Engineer: The target is a Lin1244/Lin1753-like N-terminal domain-containing protein from uncultured Merdimonas sp.

Target sequence: MARPQCDGLSYFPFDVDFFSDRKIKIIRGSEYGTDAIIIYIYLLCEIYKGKGYYIAYDDDLVCCASADTGVPEGKTRQIVQLLASKSLFDNTRFSADNLLTAASIQTRYQEAKKSTK

Starting minibinder: SREEELFEKLLEKIKEAVEELKEENEEDEELREKLEEFSEEVEREFREAFKEGASADELSDILNELYVEYELPLEFVAEFIRIFRKYEAELNQ

Here is the predicted structure of the unmutated complex.
């Protein structure tokens, strides 16, 4: 049986200035290089197609992200910690609650739901 | 039944959290009204869904839709998620 009640998004707003964002430049320039960008975009997709506001950070998510992107699990975990430390994901929600989310993610989900009425 | 007791506990914890958040935000009348309406709608939709046999996943989806509808701040959403996780954990014991 498919997901009967939770309808995430099939597409979401993506800023044309994505690569001009200072935080994005910092993670691209990290030791993880473009893998940091790929993981960030992957996680945004997983969030928006599911609950839209957040995704639980656990071993299953890391395993799936690794399988889908080709980035090893250990590197994936390190990248997620970097993303939270640079506030691309809310660091408090990540460290205290094992959640990947941010205020900007919530705002963009709300805007996308309005567009798909 | 045990399921009914856990469900009633879930609703009680959500109502308690709403009252605490309202107390923490005394000066924001719009937010306080929003939280009260959220609480009332959660109870209404949860009771209807539970009566019809809704799973924990279905209740979680209802709660998520209400977070979006009421545009709740992230820190408030996180508190309700913590409450719901305790409910899920108790169901699985």

Analyst: Every structure and effect discussed here comes from a computer prediction, with nothing measured.

Engineer: The first candidate carries Y67W, E71L, E75W and I81Y. The binder's Tyr67 rests on the target's Tyr53, Glu71 meets Gln110, Glu75 grazes Arg93, and Ile81 lies against Tyr54 and Leu99. What happens?

Analyst: It ranks far lower, with no reliable placement on the target. The added bulk may crowd the interface, though no single substitution can be blamed.

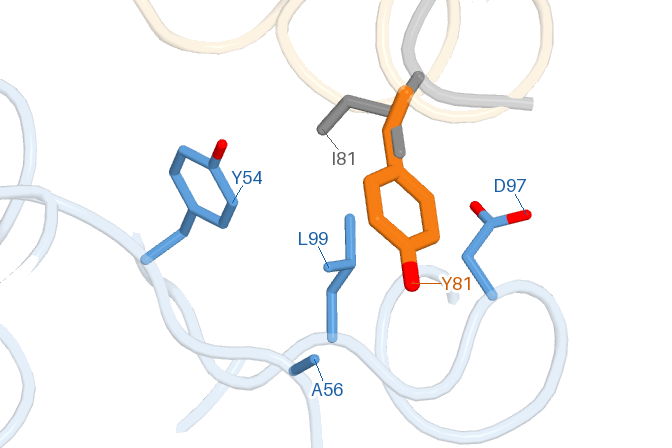
I81Y near the target's Tyr54, Asp97 and Leu99, with the old side chain gray, the new one orange and target residues blue. Each close-up shows one of several predicted models, with close polar atoms joined by dashes; the text counts only contacts that most of the models share.

Engineer: What about I81E with R85P? Both sit in the binder's fourth helix, where Arg85 hydrogen-bonds to the backbone of the target's Asp97.

Analyst: The predicted effect is strongly negative, and the docking is uncertain. Glutamate puts a charge against a nonpolar patch, while proline cannot donate that hydrogen bond and tends to break helices. Either could be responsible.

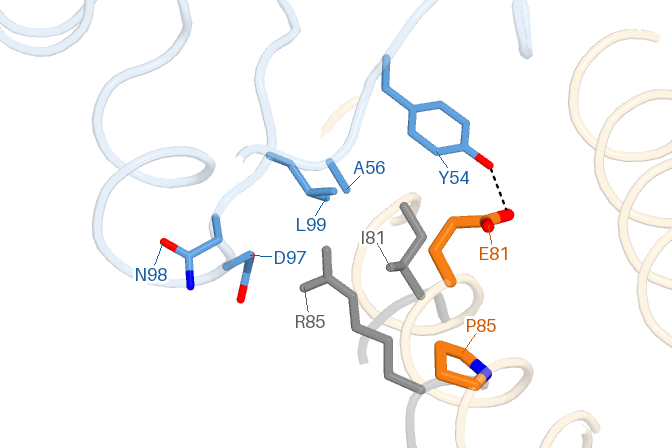
I81E and R85P beside the target's Tyr54, Asp97 and Leu99.

Engineer: Suppose the starting binder takes Y67F, E71D, I81V and E88D. Those trim the side chains touching the target's Tyr53, Gln110, Tyr54 and Leu99, while the binder's Glu88 has no lasting contact.

Analyst: It ranks lower, without a dependable bound structure. Each change is conservative, but together they may leave the surfaces less snugly fitted.

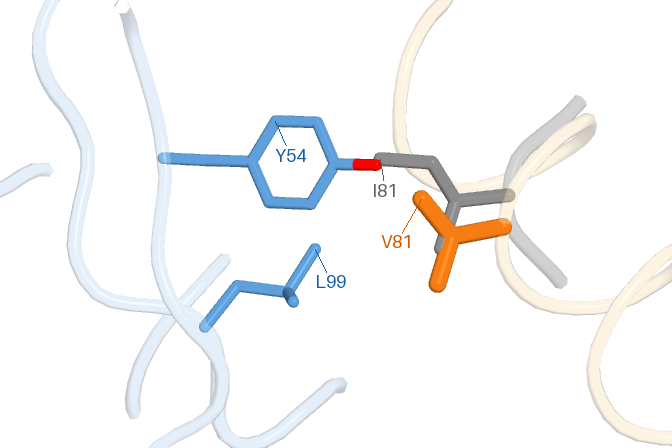
I81V with the target's Tyr54 and Leu99.

Engineer: And D61E, N64Q, A78K and I81V? In the binder's third helix, Asp61 forms a salt bridge with the target's Lys51, and Asn64 leans on that lysine and hydrogen-bonds to its backbone. The binder's Ala78 touches Arg93.

Analyst: This is predicted to bind much more weakly, and its position is unresolved. A lysine beside the target's Arg93 could be repelled, and the longer side chains near Lys51 may fit poorly.

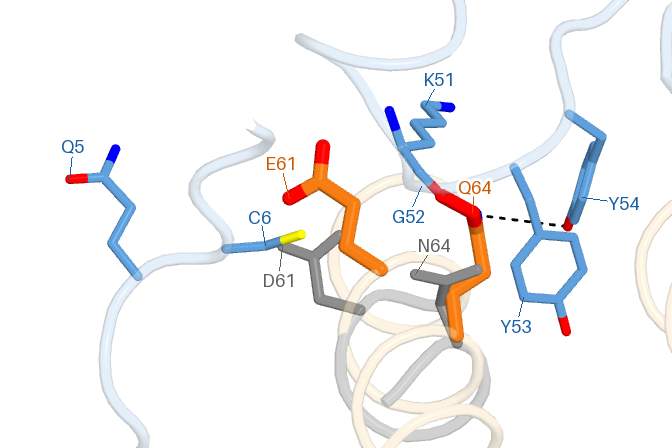
N64Q and D61E near the target's Lys51, Tyr53 and Tyr54.

Engineer: How do D61S, N64L, R82A and R85K fare? They alter the binder's contacts with Lys51 and Asp97 on the target. Its Arg82 makes a salt bridge to Asp97, though it also lies near the positive Arg93.

Analyst: They are predicted to weaken binding, and no trustworthy arrangement emerges. Serine and alanine cannot form those salt bridges, which plausibly costs more than relieving the repulsion gains.

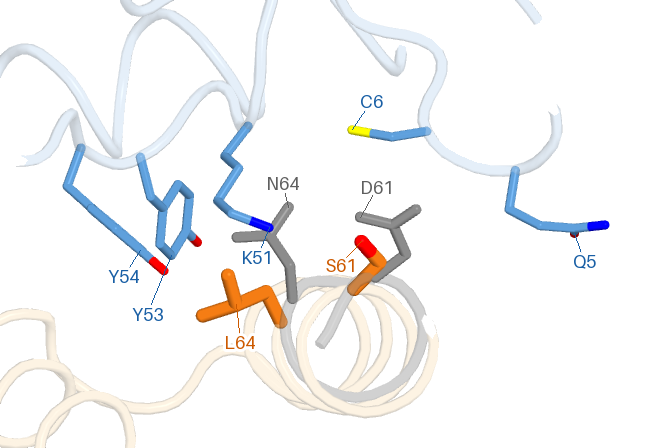
N64L and D61S, overlaid on the parent's pose, near the target's Lys51 and Tyr53.

Engineer: Next come I14L and N64P. The binder's Ile14, in the first helix, makes no regular target contact, and Asn64 is the residue against Lys51.

Analyst: The pair is predicted to be harmful, leaving the binding mode unclear. Proline probably distorts the third helix, although I14L could also affect the binder's own fold.

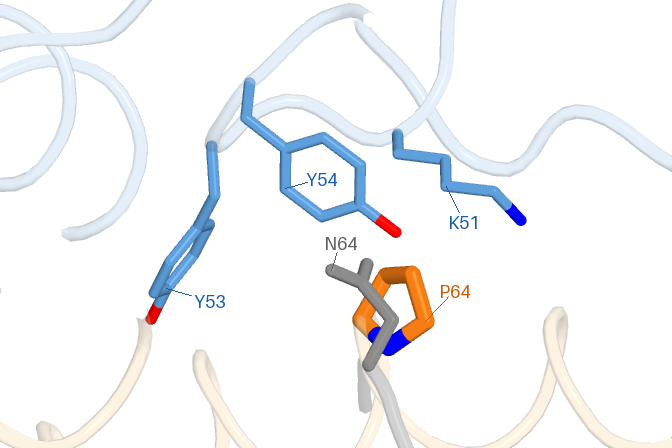
N64P beside the target's Lys51, Tyr53 and Tyr54.

Engineer: Consider D57E, E65Q, V77S and A78F. The binder's Asp57 and Glu65 have no stable partners. In its fourth helix, Val77 rests on the target's Tyr53 and Ala78 on Arg93.

Analyst: This ranks higher and becomes the parent sequence. Phe78 nestles among the target's Tyr53, Tyr54, Arg93, Leu99, Thr101 and Gln106, Ser77 hydrogen-bonds to Tyr53, and Gln65 brushes the stretch from Arg3 to Asp7. The binder shifts, bringing its Leu74 onto Tyr53 and Gln110, while Asn64 loses its hold on Lys51 and Tyr67 leaves Tyr53. The new ring probably fills space that alanine leaves empty, but the substitutions share the credit.

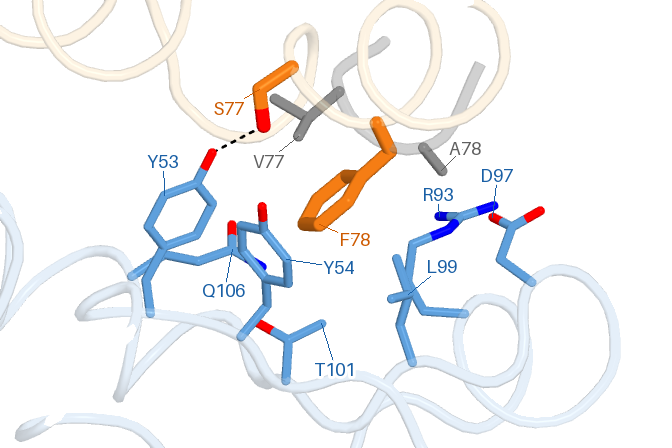
A78F and V77S among the target's Tyr53, Tyr54, Arg93, Leu99, Thr101 and Gln106.

Engineer: On that parent, what do E69D, E71K, R82K and R85V do? The binder's Glu69 has no persistent contact, and Glu71 skims the target's Lys114. Arg82 and Arg85 hold Asp97, with Arg85 also lying on Leu99.

Analyst: The candidate ranks far lower and has no convincing placement. Valine cannot supply arginine's hydrogen bond, and Lys71 would bring positive charge toward the target's Lys114. Both may contribute.

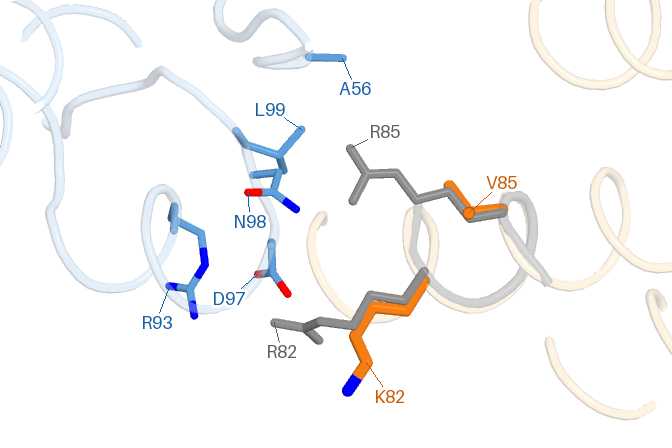
R85V and R82K, overlaid on the parent's pose, near the target's Arg93, Asp97 and Leu99.

Engineer: What of N64S and Y67F? The binder's Asn64 now only grazes the target's Asp7 and Lys51, and Tyr67 has no consistent partner.

Analyst: They are predicted to strengthen binding greatly, and both join the parent sequence. Ser64 lightly touches the target's Tyr53, Phe67 makes no firm contact, and the binder's Glu57 gains a salt bridge to Lys51. A smaller residue at 64 may let the helix settle better, but these contacts hardly explain so large a gain.

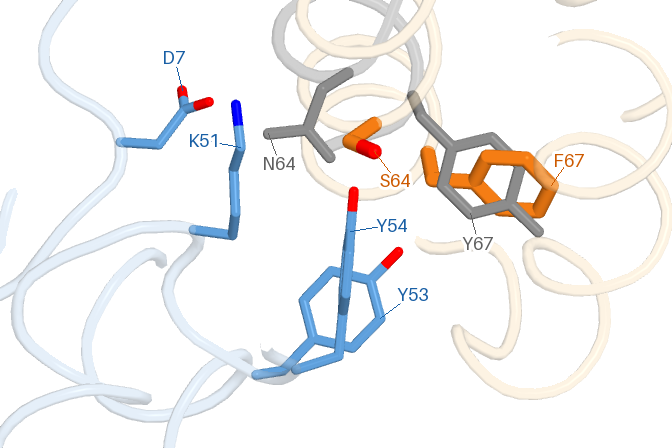
N64S and Y67F near the target's Asp7, Lys51 and Tyr53.

Engineer: Then there is D61H with I81L. The binder's Asp61 pairs with the target's Lys51 but sits near the negative Asp7, and Ile81 still meets Tyr54 and Leu99.

Analyst: The predicted effect is negative. His61 rests on the target's Asp7 and hydrogen-bonds to it, but the bridge to Lys51 is gone. Leu81 keeps isoleucine's partners. Elsewhere, the binder's Gln65 comes off Asp7, and its Glu75 pairs with Arg93 while nearing Asp90. The lost bridge may outweigh the new bonds, or leucine's shape may fit less well.

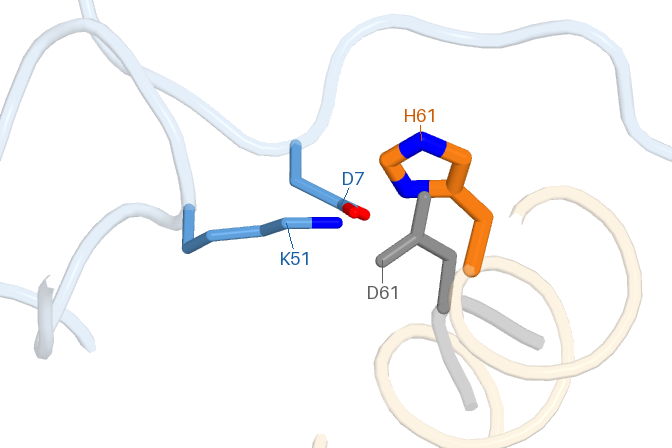
D61H with the target's Asp7 and Lys51.

Engineer: How about D61E and L74K? Besides the Lys51 bridge, this involves the binder's Leu74, tucked against the target's Tyr53, Gln106 and Gln110.

Analyst: It is predicted to bind far more weakly, with no reliable docking. Lysine would put a charge where leucine has no acidic partner, a likely penalty. The longer Glu61 may also matter.

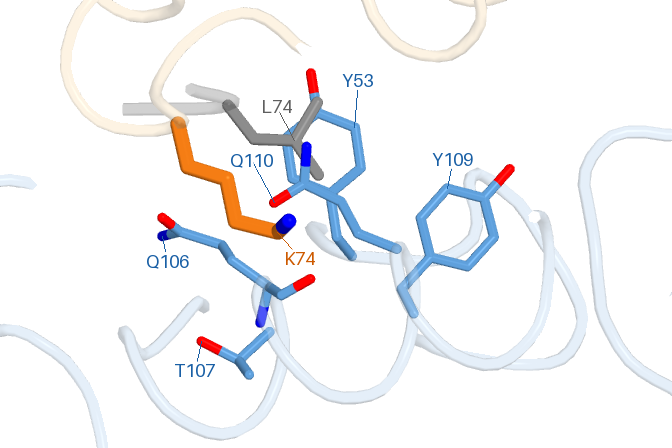
L74K, overlaid on the parent's pose, near the target's Tyr53, Gln106 and Gln110.

Engineer: And E69Y with L74Y? The same leucine changes, along with the binder's Glu69, which in this parent forms a salt bridge with the target's Arg3.

Analyst: That ranks much lower too, and the complex is poorly defined. Tyrosine may be too bulky at 74. Together with the lysine candidate, it suggests a preference for a compact nonpolar side chain, though neither change is tested alone.

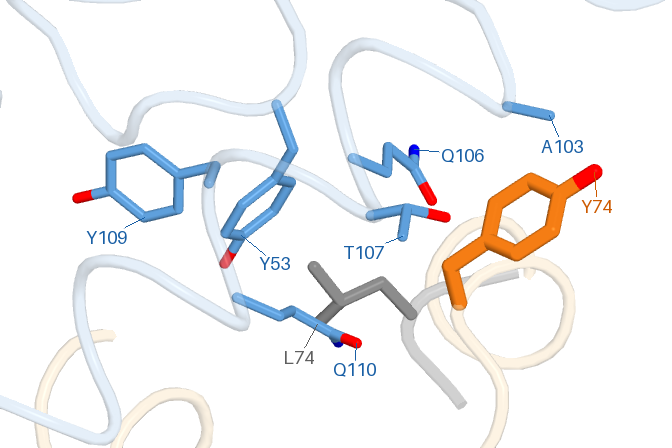
L74Y among the target's Tyr53, Gln106, Tyr109 and Gln110.

Engineer: Take F46L and E69F. The binder's Phe46, in the second helix, has no regular target contact, and Glu69 again gives up its link to Arg3.

Analyst: The pair is predicted to be helpful and enters the parent sequence. Neither new residue holds the target. However, the binder's Ser64 now sits on Tyr53 and hydrogen-bonds to it, while Gln65 trades its contacts with Arg3 and Pro4 and its hydrogen bond to Asp7 for a hydrogen bond to Tyr109. The benefit seems indirect, perhaps from reseating the third helix, and the Arg3 bridge appears dispensable.

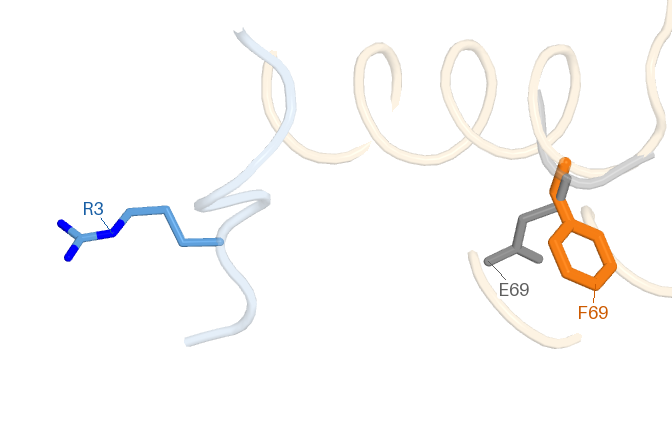
E69F with the target's Arg3.

Engineer: What follows from K34R and Q65E? The binder's Lys34 has no stable target partner, while Gln65 lies on the target's Asp7 and bonds to Tyr109.

Analyst: They are predicted to weaken binding. Arg34 finds no partner either, and Glu65 loses the Tyr109 bond and puts negative charge beside Asp7. The binder's Ser64 leaves Tyr53, although Asp61 settles against Lys51 and Ile62 against Pro4. Repulsion between the acids is the likeliest cause.

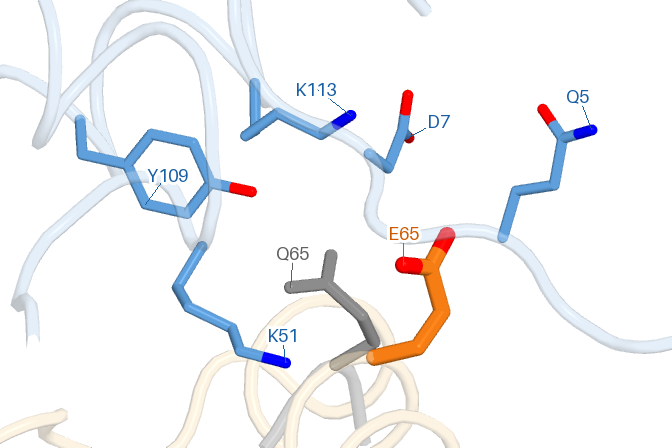
Q65E near the target's Asp7, Lys51 and Tyr109.

Engineer: What about F78N and R85Q? The binder's Phe78 occupies the site around the target's Tyr53, Tyr54 and Leu99, and Arg85 contacts Leu99 and the Asp97 backbone.

Analyst: The predicted effect is sharply negative, with no credible bound arrangement. Small, polar asparagine probably cannot replace the ring's broad packing, and glutamine lacks arginine's reach and charge.

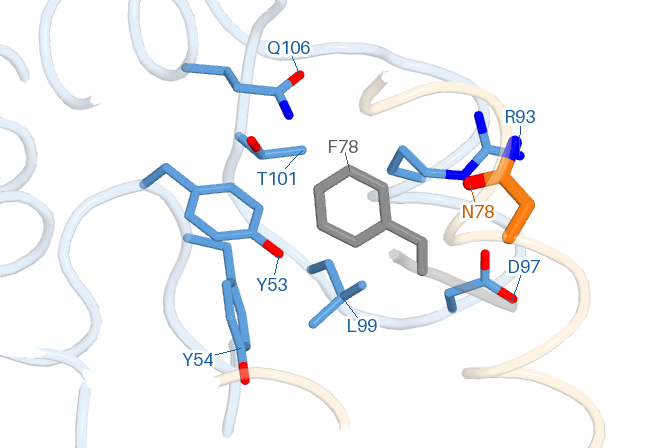
F78N among the target's Tyr53, Tyr54, Arg93, Leu99, Thr101 and Gln106.

Engineer: And E58I with L72F? The binder's Glu58 has no lasting contact, and Leu72, in a loop, hydrogen-bonds through its backbone to the target's Gln110.

Analyst: This ranks lower. Ile58 gains contact with the target's Pro4, and Phe72 keeps the backbone bond. But the binder's Ser64 loses Tyr53, and Gln65 bonds to Asp7 instead of Tyr109. The helix may be drawn toward the target's N-terminus at the expense of the tyrosines.

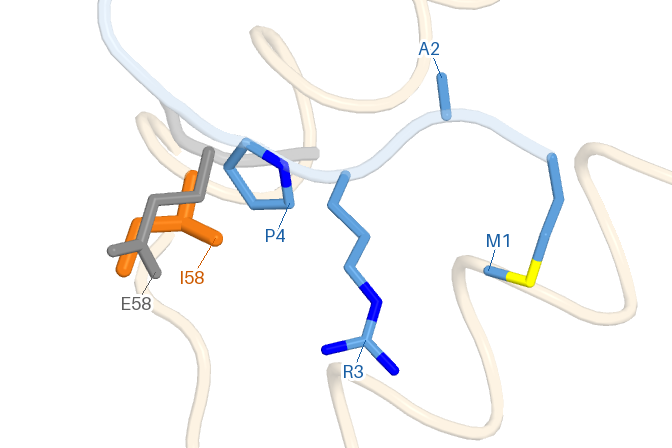
E58I beside the target's Arg3 and Pro4.

Engineer: How do E52Y and V68A compare? The binder's Glu52 makes no consistent target contact, while Val68 sits against the target's Tyr109 and Lys113.

Analyst: The candidate is predicted to bind much more weakly. Neither Tyr52 nor Ala68 keeps hold of the target, and the binder's Ser64 again parts from Tyr53. Alanine is probably too short to brace the helix against Tyr109, though E52Y could contribute.

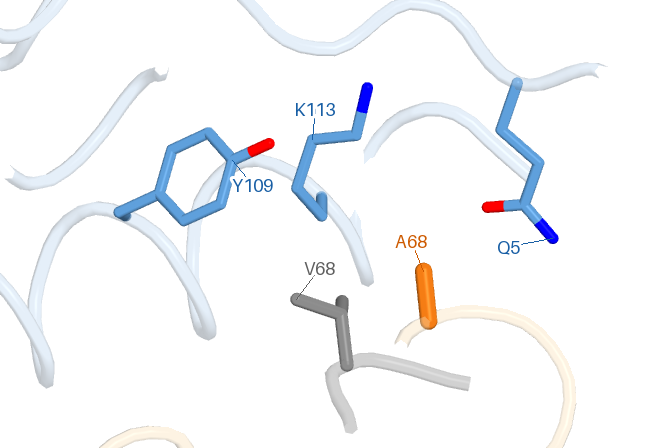
V68A near the target's Tyr109 and Lys113.

Engineer: Which design comes out best overall?

Analyst: The parent sequence carrying F46L, D57E, N64S, E65Q, Y67F, E69F, V77S and A78F. It ranks far higher than the start, and its interface is predicted with confidence.

Final sequence: SREEELFEKLLEKIKEAVEELKEENEEDEELREKLEEFSEEVERELREAFKEGASAEELSDILSQLFVFYELPLEFSFEFIRIFRKYEAELNQ

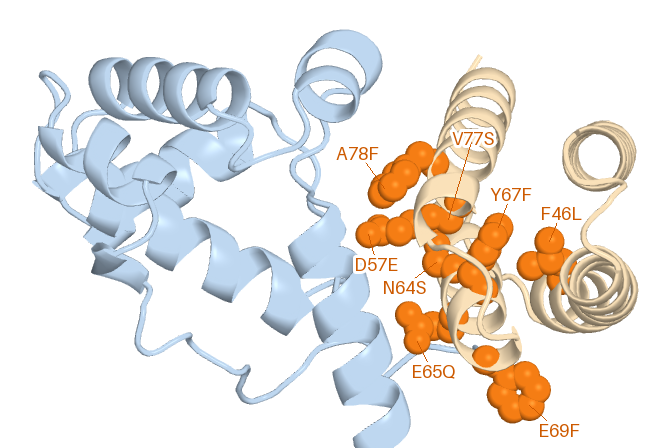
The whole final complex, with the target pale blue, the binder pale orange and side chains that differ from the start as orange spheres.

Engineer: So what does this target want from a binder?

Analyst: The predictions favor a nonpolar center on the binder's fourth helix: an aromatic ring at 78 amid the target's Tyr53, Tyr54 and Leu99, flanked by Leu74 and Ile81. The binder's Val68 adds packing against Tyr109 and Lys113. Small serines at binder positions 64 and 77 hydrogen-bond to Tyr53, a neutral glutamine at 65 reaches Tyr109, and the backbone at 72 bonds to Gln110. At the edges, the binder's acids at 57 and 61 pair with Lys51, and its arginines at 82 and 85 hold Asp97.

Because substitutions come in groups, the cautions are inferences. The predictions disfavor proline in the contacting helices, charge or extra bulk at 74 and 81, smaller residues at 68 and 78, an acid at 65 beside the target's Asp7, and new contacts near its N-terminus that cost the hydrogen bonds to Tyr53 and Tyr109.